# Editing a nanobody against an AraC family transcriptional regulator

The surface covered by this nanobody combined beta strands, neighbouring loops and a helical stretch bearing leucine and phenylalanine side chains. It belonged to an AraC family transcriptional regulator from Comamonadaceae, of which the sequence here may be a single domain. All structures and outcomes below were computed, and none was measured in an experiment.

Target sequence: MALVEDLSVFLADFGESATLAGAPVRVIFDAPGGQFGGISATQPQVTIATASVPASYLDAVLVIPGRGSFSVSEHLPDGTGMSVLLLAAA

Starting nanobody: QVQLQESGGGLVQAGGSLRLSCAVSGISSIINTMYWYRQAPGKQRELVAIILSSGTAYYADSAKGRFTISRDNTKNTVYLQMDNLKPEDTAVYYCNAVAGGRTYWGQGTQVTVSS

The two are predicted to dock like this:
């Protein structure tokens, strides 16, 4: 059976509202914070349903109210219906 | 070479506990989001828990109140403490993350809960 139903409820419960290429989406945002000892996090990313990612995702604008606007640099589907988008400043 | 390696699985009686670990090697930066999935025989892989780089955690309904995800960034290791285990928790447990612009999966660790 598909993981998709559990994922959509998961993102609905814990994600935040955003727009991707102008369309509403739910995302879980993770970004580098200050790191003690000089260890740096990788670039900002979001967890999103694969079905919410347009085919023309490259450089699409993701707007997250309260955090800003980002451009999508990579789309990394994991094969379970979940994707990670890697983000750069818009 | 980035590698994710799960450990800590095994056979346990219903009501028991296990602590899974996922060690990340081959990268010098902190991993952002880390995920635990599981796959029971004949079923699709399902998300169990998410932990952000900040330590903020989210759980699937089936895991809430029984499982705790945590991380130790000094060791690049993520843990899944599983308490009050039930036979329906029997599955291969996988950790998953994005590093260096690529998705990585561990090989999985078997958890078997007998009644």
């Amino acid at each position: 059976m598909a993981l998709v139903e559990d994922l959509s409820v998961f993102l609905a419960d814990f994600g935040e509202s955003a727009t991707l290429a102008g369309a509403p989406v739910r995302v879980i945002f993770d970004a580098p914070g200050g790191q003690f000892g000089g260890i740096s996090a990788t670039q900002p990313q979001v967890t999103i349903a694969t079905a919410s990612v347009p085919a023309s995702y490259l450089d699409a604008v993701l707007v997250i109210p309260g955090r800003g606007s980002f451009s999508v640099s990579e789309h990394l589907p994991d094969g379970t219906g979940m994707s990670v988008l890697l983000l750069a400043a818009a | 070479q980035v590698q994710l390696q799960e450990s800590g699985g095994g056979l346990v009686q219903a009501g028991g506990s296990l602590r899974l670990s996922c060690a990340v090697s081959g990268i010098s930066s902190i991993i952002n989001t880390m995920y635990w999935y599981r796959q029971a025989p004949g079923k699709q892989r399902e998300l169990v828990a998410i932990i952000l780089s900040s330590g903020t955690a989210y759980y699937a309904d089936s895991a809430k109140g029984r499982f705790t995800i945590s991380r130790d960034n000094t060791k690049n290791t993520v843990y899944l403490q599983m308490d009050n285990l039930k036979p329906e928790d029997t599955a291969v447990y996988y950790c998953n993350a994005v590093a260096g612009g690529r998705t990585y999966w561990g090989q999985g660790t078997q958890v078997t809960v007998s009644s």

Residues are numbered sequentially along each chain, without an antibody numbering scheme. The binder's three variable loops are CDR1, CDR2 and CDR3. Each variant was built from and compared with the working design, meaning the best one up to that point.

## Y35A, L52F and S53N

The first variant combined Y35A in CDR1 with L52F and S53N in CDR2, and was predicted to be very harmful. The binder's Tyr35 had hydrogen bonded to the target's Thr47, while its Leu52 and Ser53 had met the target's Asp30. Alanine cannot supply tyrosine's hydroxyl, but with no reliable model of the complex, no single edit could be blamed.

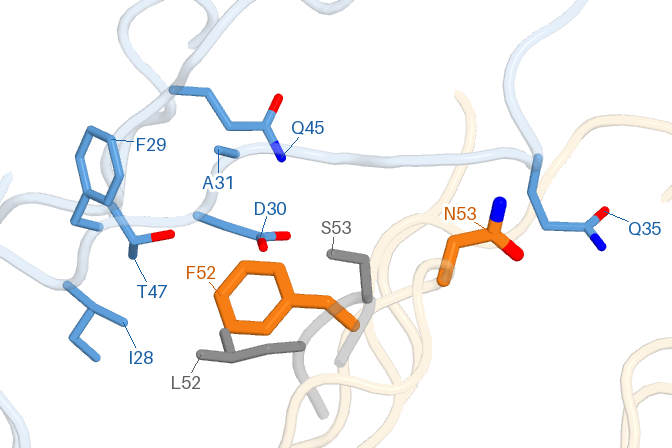
L52F and S53N near the target's Ile28, Phe29 and Asp30, with old side chains in gray, new ones in orange and target residues in blue. Throughout, dashed lines are the polar contacts of just the one model drawn; the text follows the consensus of the predictions, so the two can differ.

## L52F and N96L

Pairing L52F with N96L in CDR3 was also expected to hurt badly. Leu52 of the binder had rested against the target's Ile28 and Asp30, whereas Asn96 only grazed the target's Asp78. Again the placement was uncertain. Since both variants contained Phe52, a ring may have been too bulky there, though it was never tested alone.

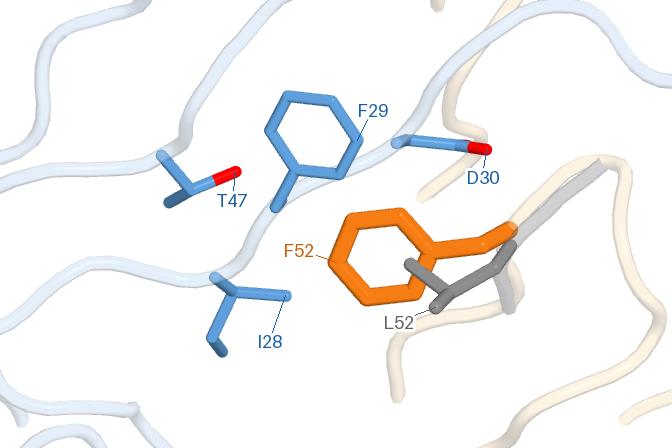
L52F near the target's Ile28, Phe29 and Asp30, with the variant superimposed on the earlier pose.

## L52N, Y58F and Y59P

Three CDR2 edits, L52N, Y58F and Y59P, were together predicted to be helpful. The binder's Asn52 gave up leucine's contact with the target's Ile28, stayed against Asp30 and hydrogen bonded to the backbone of Phe29. Its Phe58 kept tyrosine's contacts with the target's Phe10, Phe14 and Ile28, a nonpolar patch with little apparent need for a hydroxyl.

The binder's Pro59 packed against the target's Phe14, which tyrosine had only brushed, and its framework Leu47 reached the target's Leu7. Closer coverage of the helical patch may explain the gain. All three edits entered the working design.

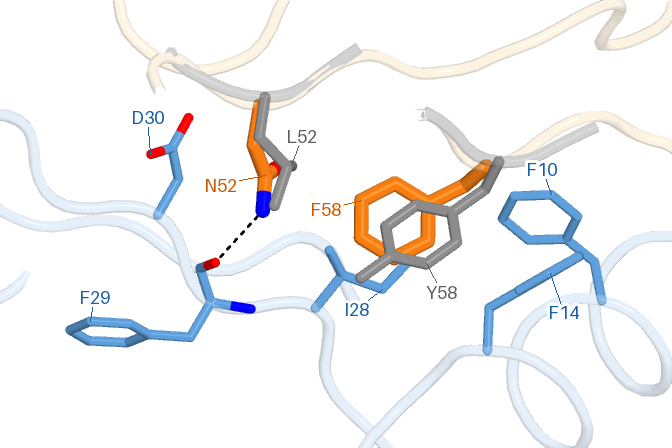
Y58F and L52N with the target's Phe10, Phe14, Ile28, Phe29 and Asp30.

## F58L and T103D

F58L, with T103D in CDR3, was predicted to do substantial harm. The binder lost the ring that had covered the target's Phe10, Phe14 and Ile28, and gained a charge where Thr103 had skimmed the target's Leu76 and Pro77. Either could be unfavourable at a nonpolar surface, but no dependable pose emerged to distinguish them.

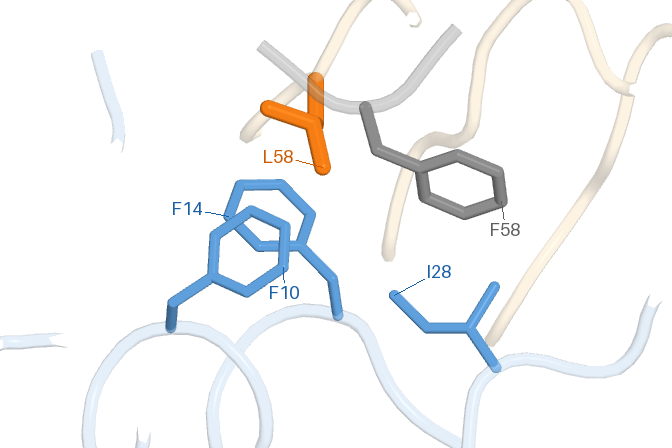
F58L with the target's Phe10, Phe14 and Ile28.

## T33A, Y35G and F58S

A large setback was predicted for T33A, Y35G and F58S. These edits stripped the binder of the Thr33 hydroxyl that bonded to the target's Asp30, the Tyr35 side chain lying on the target's Thr47 and Val84, and the Phe58 ring. The complex could not be modelled with confidence, plausibly because so much interface had gone at once.

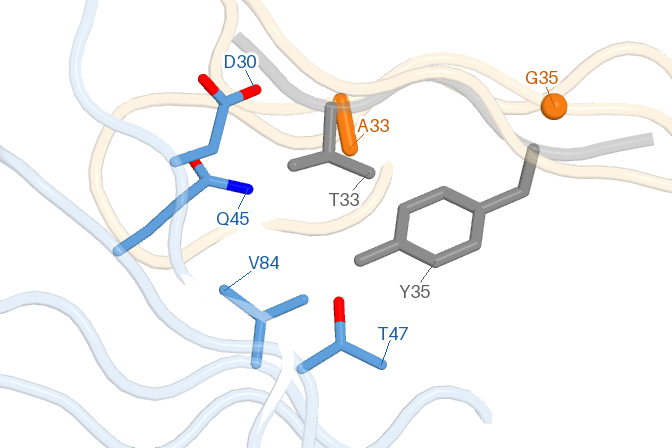
T33A and Y35G near the target's Asp30, Gln45, Thr47 and Val84, overlaid on the earlier pose.

## S54R, P59Y and T103M

The combination of S54R, P59Y and T103M was expected to hurt severely. In CDR2, Arg54 brought a positive charge near the target's Arg67, where serine had made no lasting contact, and restoring Tyr59 loosened the contact with the target's Phe14. The binder's Met103 did pack against the target's Leu76, Pro77, Asp78 and Val84, but its framework Tyr37 and Trp105 lost packing on the target's Thr80 and Asp78, respectively. Repulsion and these losses may have outweighed the added contact.

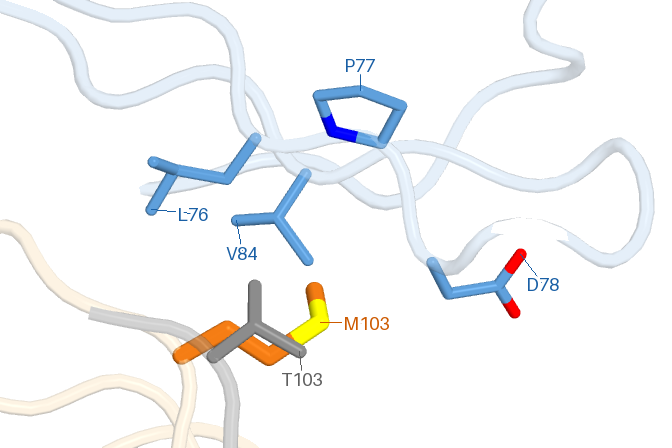
T103M with the target's Leu76, Pro77, Asp78 and Val84.

## Y35N and I50V

Y35N, together with I50V in CDR2, was predicted to be strongly harmful. Asparagine can hydrogen bond but lacks the reach of the binder's Tyr35 toward the target's Thr47, and valine shortened the side chain that had touched the target's Phe10. Without a trustworthy pose, poorer filling of the interface remained only a possible explanation.

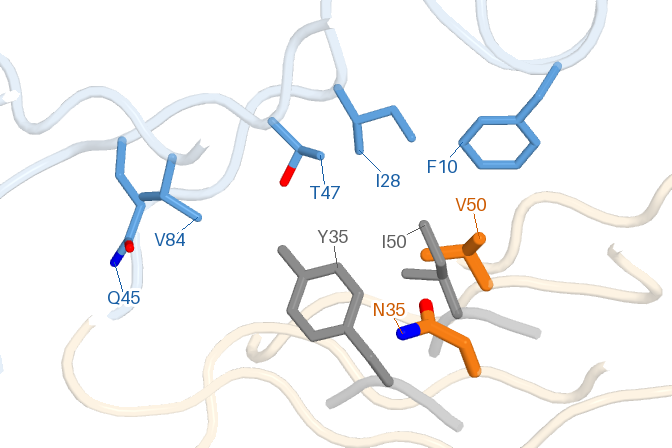
I50V and Y35N with the target's Phe10, Ile28, Thr47 and Val84.

## N32Q and F58W

Enlarging two side chains through N32Q and F58W was expected to hurt. In CDR1, Gln32 bonded to the target's backbone at Asp30, Ala31 and Gln43, but lost asparagine's hydrogen bond to Gln45 and its packing on the target's Pro32. The binder's Trp58 touched the same residues as phenylalanine, while its Pro59 came away from the target's Phe14. The larger ring may have crowded that patch.

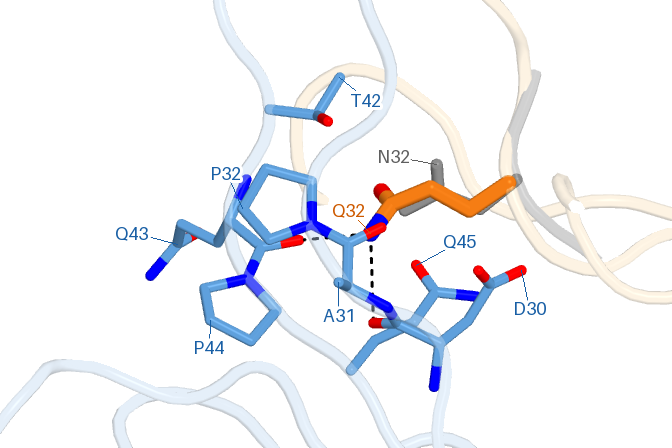
N32Q with the target's Asp30, Ala31, Pro32, Gln43 and Gln45.

## I50R, P59G and V98T

The variant carrying I50R, P59G and V98T was predicted to be very harmful. The binder's Ile50 and Pro59 had covered the target's Phe10 and Phe14, and its CDR3 Val98 had lain against the target's Leu76 and Val84. Each of these nonpolar contacts was probably compromised, by a charge, a missing side chain or a hydroxyl, although the new arrangement was unresolved.

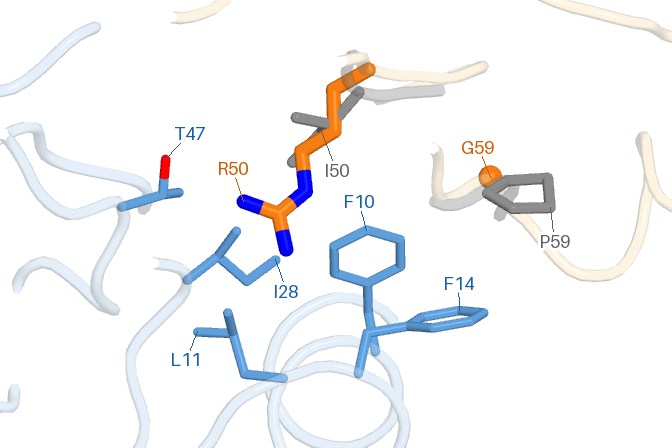
I50R and P59G near the target's Phe10, Phe14 and Ile28, superimposed on the earlier pose.

## G101R and T103I

Two CDR3 edits, G101R and T103I, were expected to help. The binder's Gly101 had hardly reached the target, but Arg101 formed a salt bridge with the target's Glu74, hydrogen bonded to Gln43 and lay along Leu86. Arginine suits such a site because its charged tip sits on a long hydrocarbon stem.

The binder's Ile103 turned threonine's glancing contact into packing on the target's Leu76 and Asp78, and its Thr33 gained a hydrogen bond to the target's Gln45. Both edits joined the working design, their separate contributions unknown.

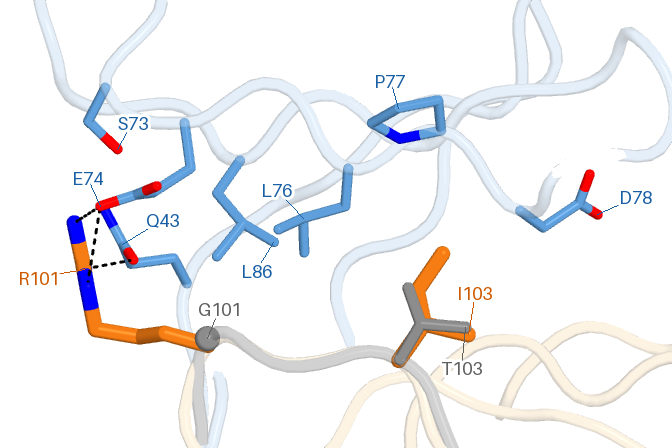
G101R and T103I with the target's Gln43, Glu74, Leu76, Asp78 and Leu86.

## S29D, T33K and Y35F

Considerable harm was predicted from the CDR1 edits S29D, T33K and Y35F. The binder's Asp29 remained peripheral. Its Lys33 made a salt bridge with the target's Asp30 in place of threonine's hydrogen bonds, and Phe35 kept the target's Val84 but lost Thr47. The binder's Asn32 also lost its bonds to the target's Thr42, Gln43 and Gln45. Neither the salt bridge nor new framework contacts with the target's Phe36 appeared to compensate for this disrupted network.

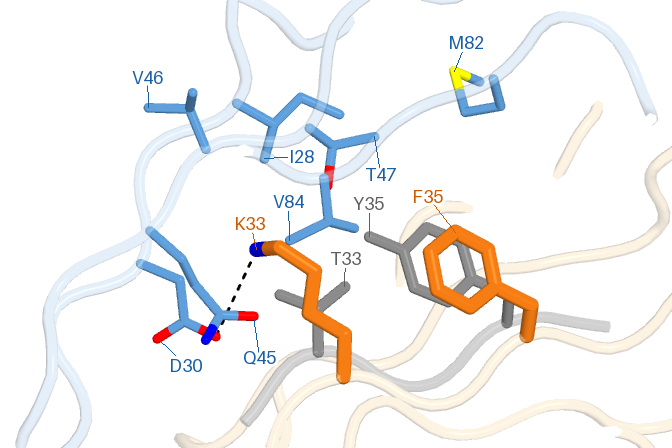
T33K and Y35F with the target's Asp30, Gln45, Thr47 and Val84.

## T33Q, I50Y and R101N

T33Q, I50Y and R101N were together expected to hurt greatly. They lengthened the binder's side chain at the target's Asp30, placed a ring beside the target's Phe10 and removed the charge paired with its Glu74. No credible pose was obtained, so crowding and the lost salt bridge were both possible causes.

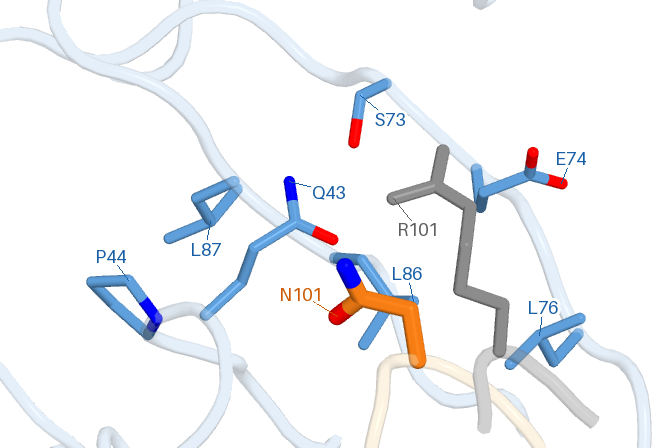
R101N near the target's Gln43, Glu74 and Leu86, overlaid on the earlier pose.

## S29Y, N52E and R102I

The next variant, S29Y with N52E and R102I, was predicted to be highly harmful. The binder's Ser29 and Arg102 had made only marginal contact, but its Asn52 had sat against the target's Asp30. Glutamate there could repel the aspartate, an inference that the uncertain model of the complex could not confirm.

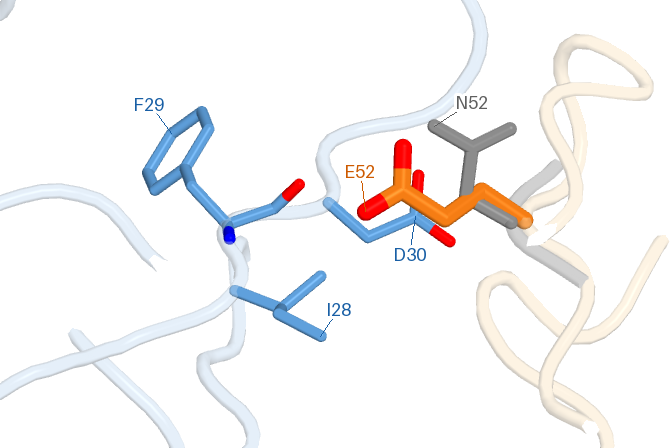
N52E near the target's Ile28, Phe29 and Asp30, superimposed on the earlier pose.

## P59K and R102K

Introducing two lysines, P59K and R102K, was predicted to be harmful. The binder's Lys102, like arginine, scarcely met the target's Leu76. Its Lys59 lost proline's packing on the target's Phe14, and the nearby framework residues Ala60 and Lys64 lost their contacts with the target's Phe10 and Phe14. Proline restricts the backbone and may have held this segment against the helical patch.

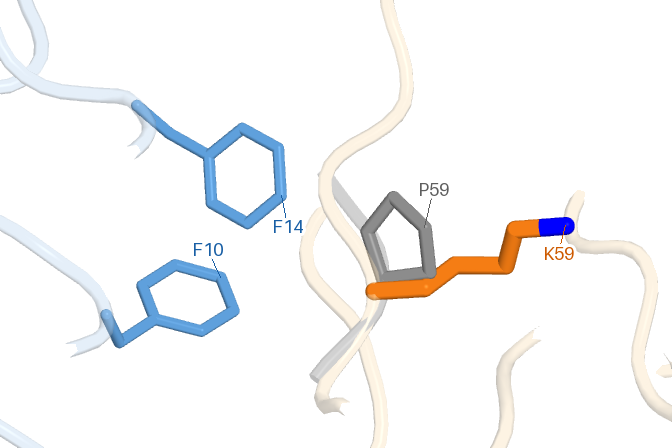
P59K with the target's Phe10 and Phe14.

## Y35K and N52D

Y35K combined with N52D was expected to hurt. The binder's Lys35 made only faint contact with the target's Thr47 and Val84, losing tyrosine's hydrogen bond, and its Val98 slipped off the target's Leu76. Asp52 still lay against the target's Asp30, now placing acid beside acid. A flexible lysine probably filled the space less well than a ring.

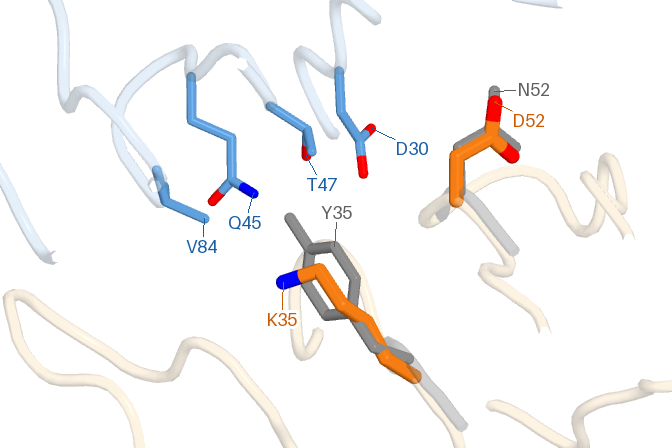
Y35K and N52D with the target's Asp30, Thr47 and Val84.

## T33I and N96R

For T33I and N96R, the prediction was one of major harm. The binder's Ile33 retained the backbone hydrogen bond to the target's Asp30 but lost threonine's other bonds to Asp30 and Gln45. Arg96 gained a salt bridge with the target's Asp78, while the binder's Tyr35, Asn52 and Ala60 each lost packing. The missing hydroxyl may have mattered, or the arginine may have disturbed the fit.

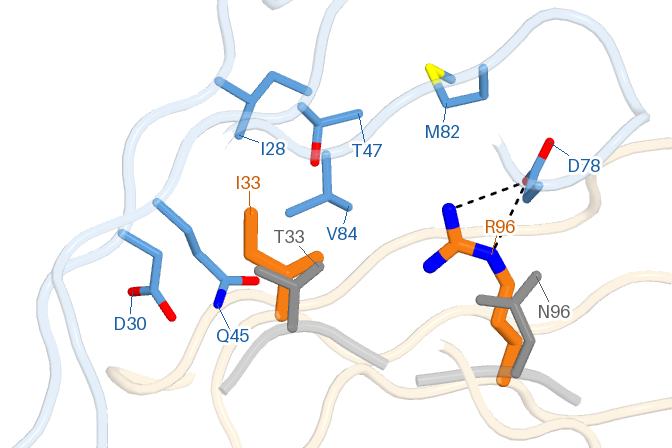
T33I and N96R with the target's Asp30, Gln45 and Asp78.

## Y35D and I103F

Y35D and I103F were expected to hurt a great deal. A short acid replaced the binder's ring at the target's Thr47 and Val84, and a bulky ring replaced its isoleucine at the target's Leu76 and Asp78. The binder's position was left in doubt, though the result matched the poor showing of other variants lacking Tyr35.

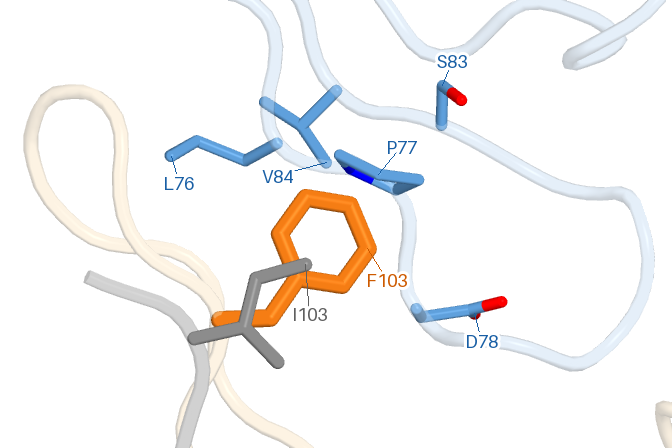
I103F near the target's Leu76, Pro77 and Asp78, overlaid on the earlier pose.

## N32L and S53Y

Together, N32L and S53Y were predicted to be helpful. The binder's Leu32 surrendered asparagine's hydrogen bonds to the target's Thr42, Gln43 and Gln45, but nestled against its Asp30, Ala31, Pro32, Thr42 and Gln45. The binder's Tyr53 lost serine's side-chain bond to the target's Asp30, kept the backbone bond and packed on the target's Pro32.

Elsewhere, the binder's Trp105 gained a hydrogen bond to the target's Asp78 backbone, while Tyr35 lost contact with the target's Val84. Nonpolar coverage of the loop around the target's Pro32 apparently more than repaid the lost bonds. Both edits were kept.

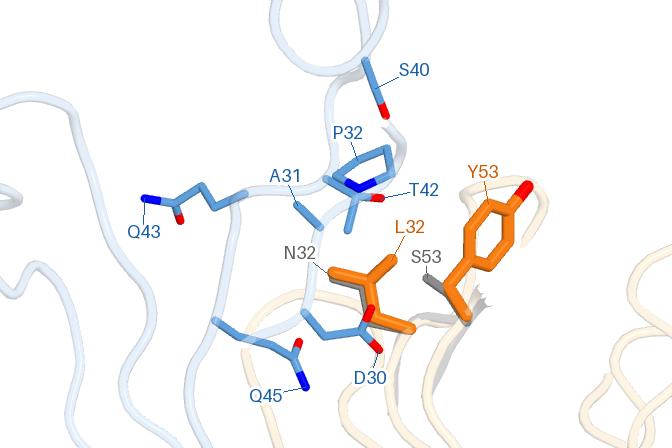
N32L and S53Y with the target's Asp30, Ala31, Pro32, Thr42 and Gln45.

## The final design

This last variant was the best overall, carrying N32L, L52N, S53Y, Y58F, Y59P, G101R and T103I. It was predicted to be far better than the starting nanobody, and its interface was modelled with confidence.

Final sequence: QVQLQESGGGLVQAGGSLRLSCAVSGISSIILTMYWYRQAPGKQRELVAIINYSGTAFPADSAKGRFTISRDNTKNTVYLQMDNLKPEDTAVYYCNAVAGRRIYWGQGTQVTVSS

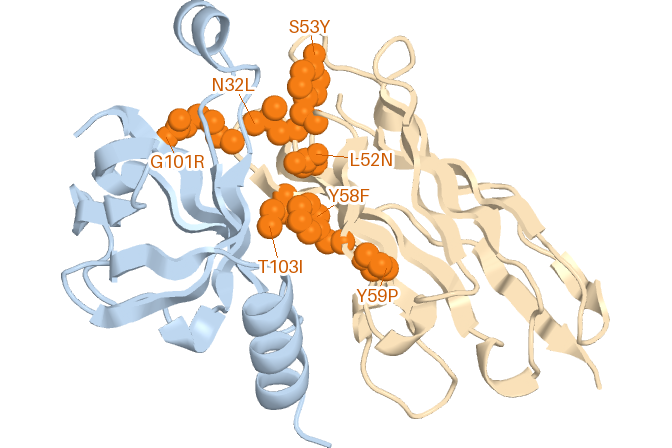
The whole final complex, with the target in pale blue, the binder in pale orange and side chains that differ from the start as orange spheres.

## What the target wants from a binder

The predictions favoured a polar centre surrounded by close nonpolar packing, although every edit was judged in combination with others. At the centre, the binder's Thr33 and Tyr35 supplied hydroxyls to the target's Asp30 and Thr47, with a small, neutral Asn52 beside Asp30.

Around it, the binder's Ile50, Phe58 and Pro59 covered the patch formed by the target's Phe10, Phe14 and Ile28. Its Leu32 and Tyr53 packed on the target's Pro32, and its aliphatic Val98 and Ile103 met the target's Leu76. A long, positive Arg101 reached the target's Glu74, while framework Tyr37 and Trp105 engaged the target's Asp78 and Thr80.

The predictions argued against replacing the binder's Thr33, Tyr35 or Ile50, resizing its ring at position 58 or giving up Pro59. They also disfavoured variants with an acid beside the target's Asp30, a positive charge near its Arg67 or charges on its nonpolar patches. New salt bridges did not rescue variants that lost the hydrogen bonds of the binder's Thr33.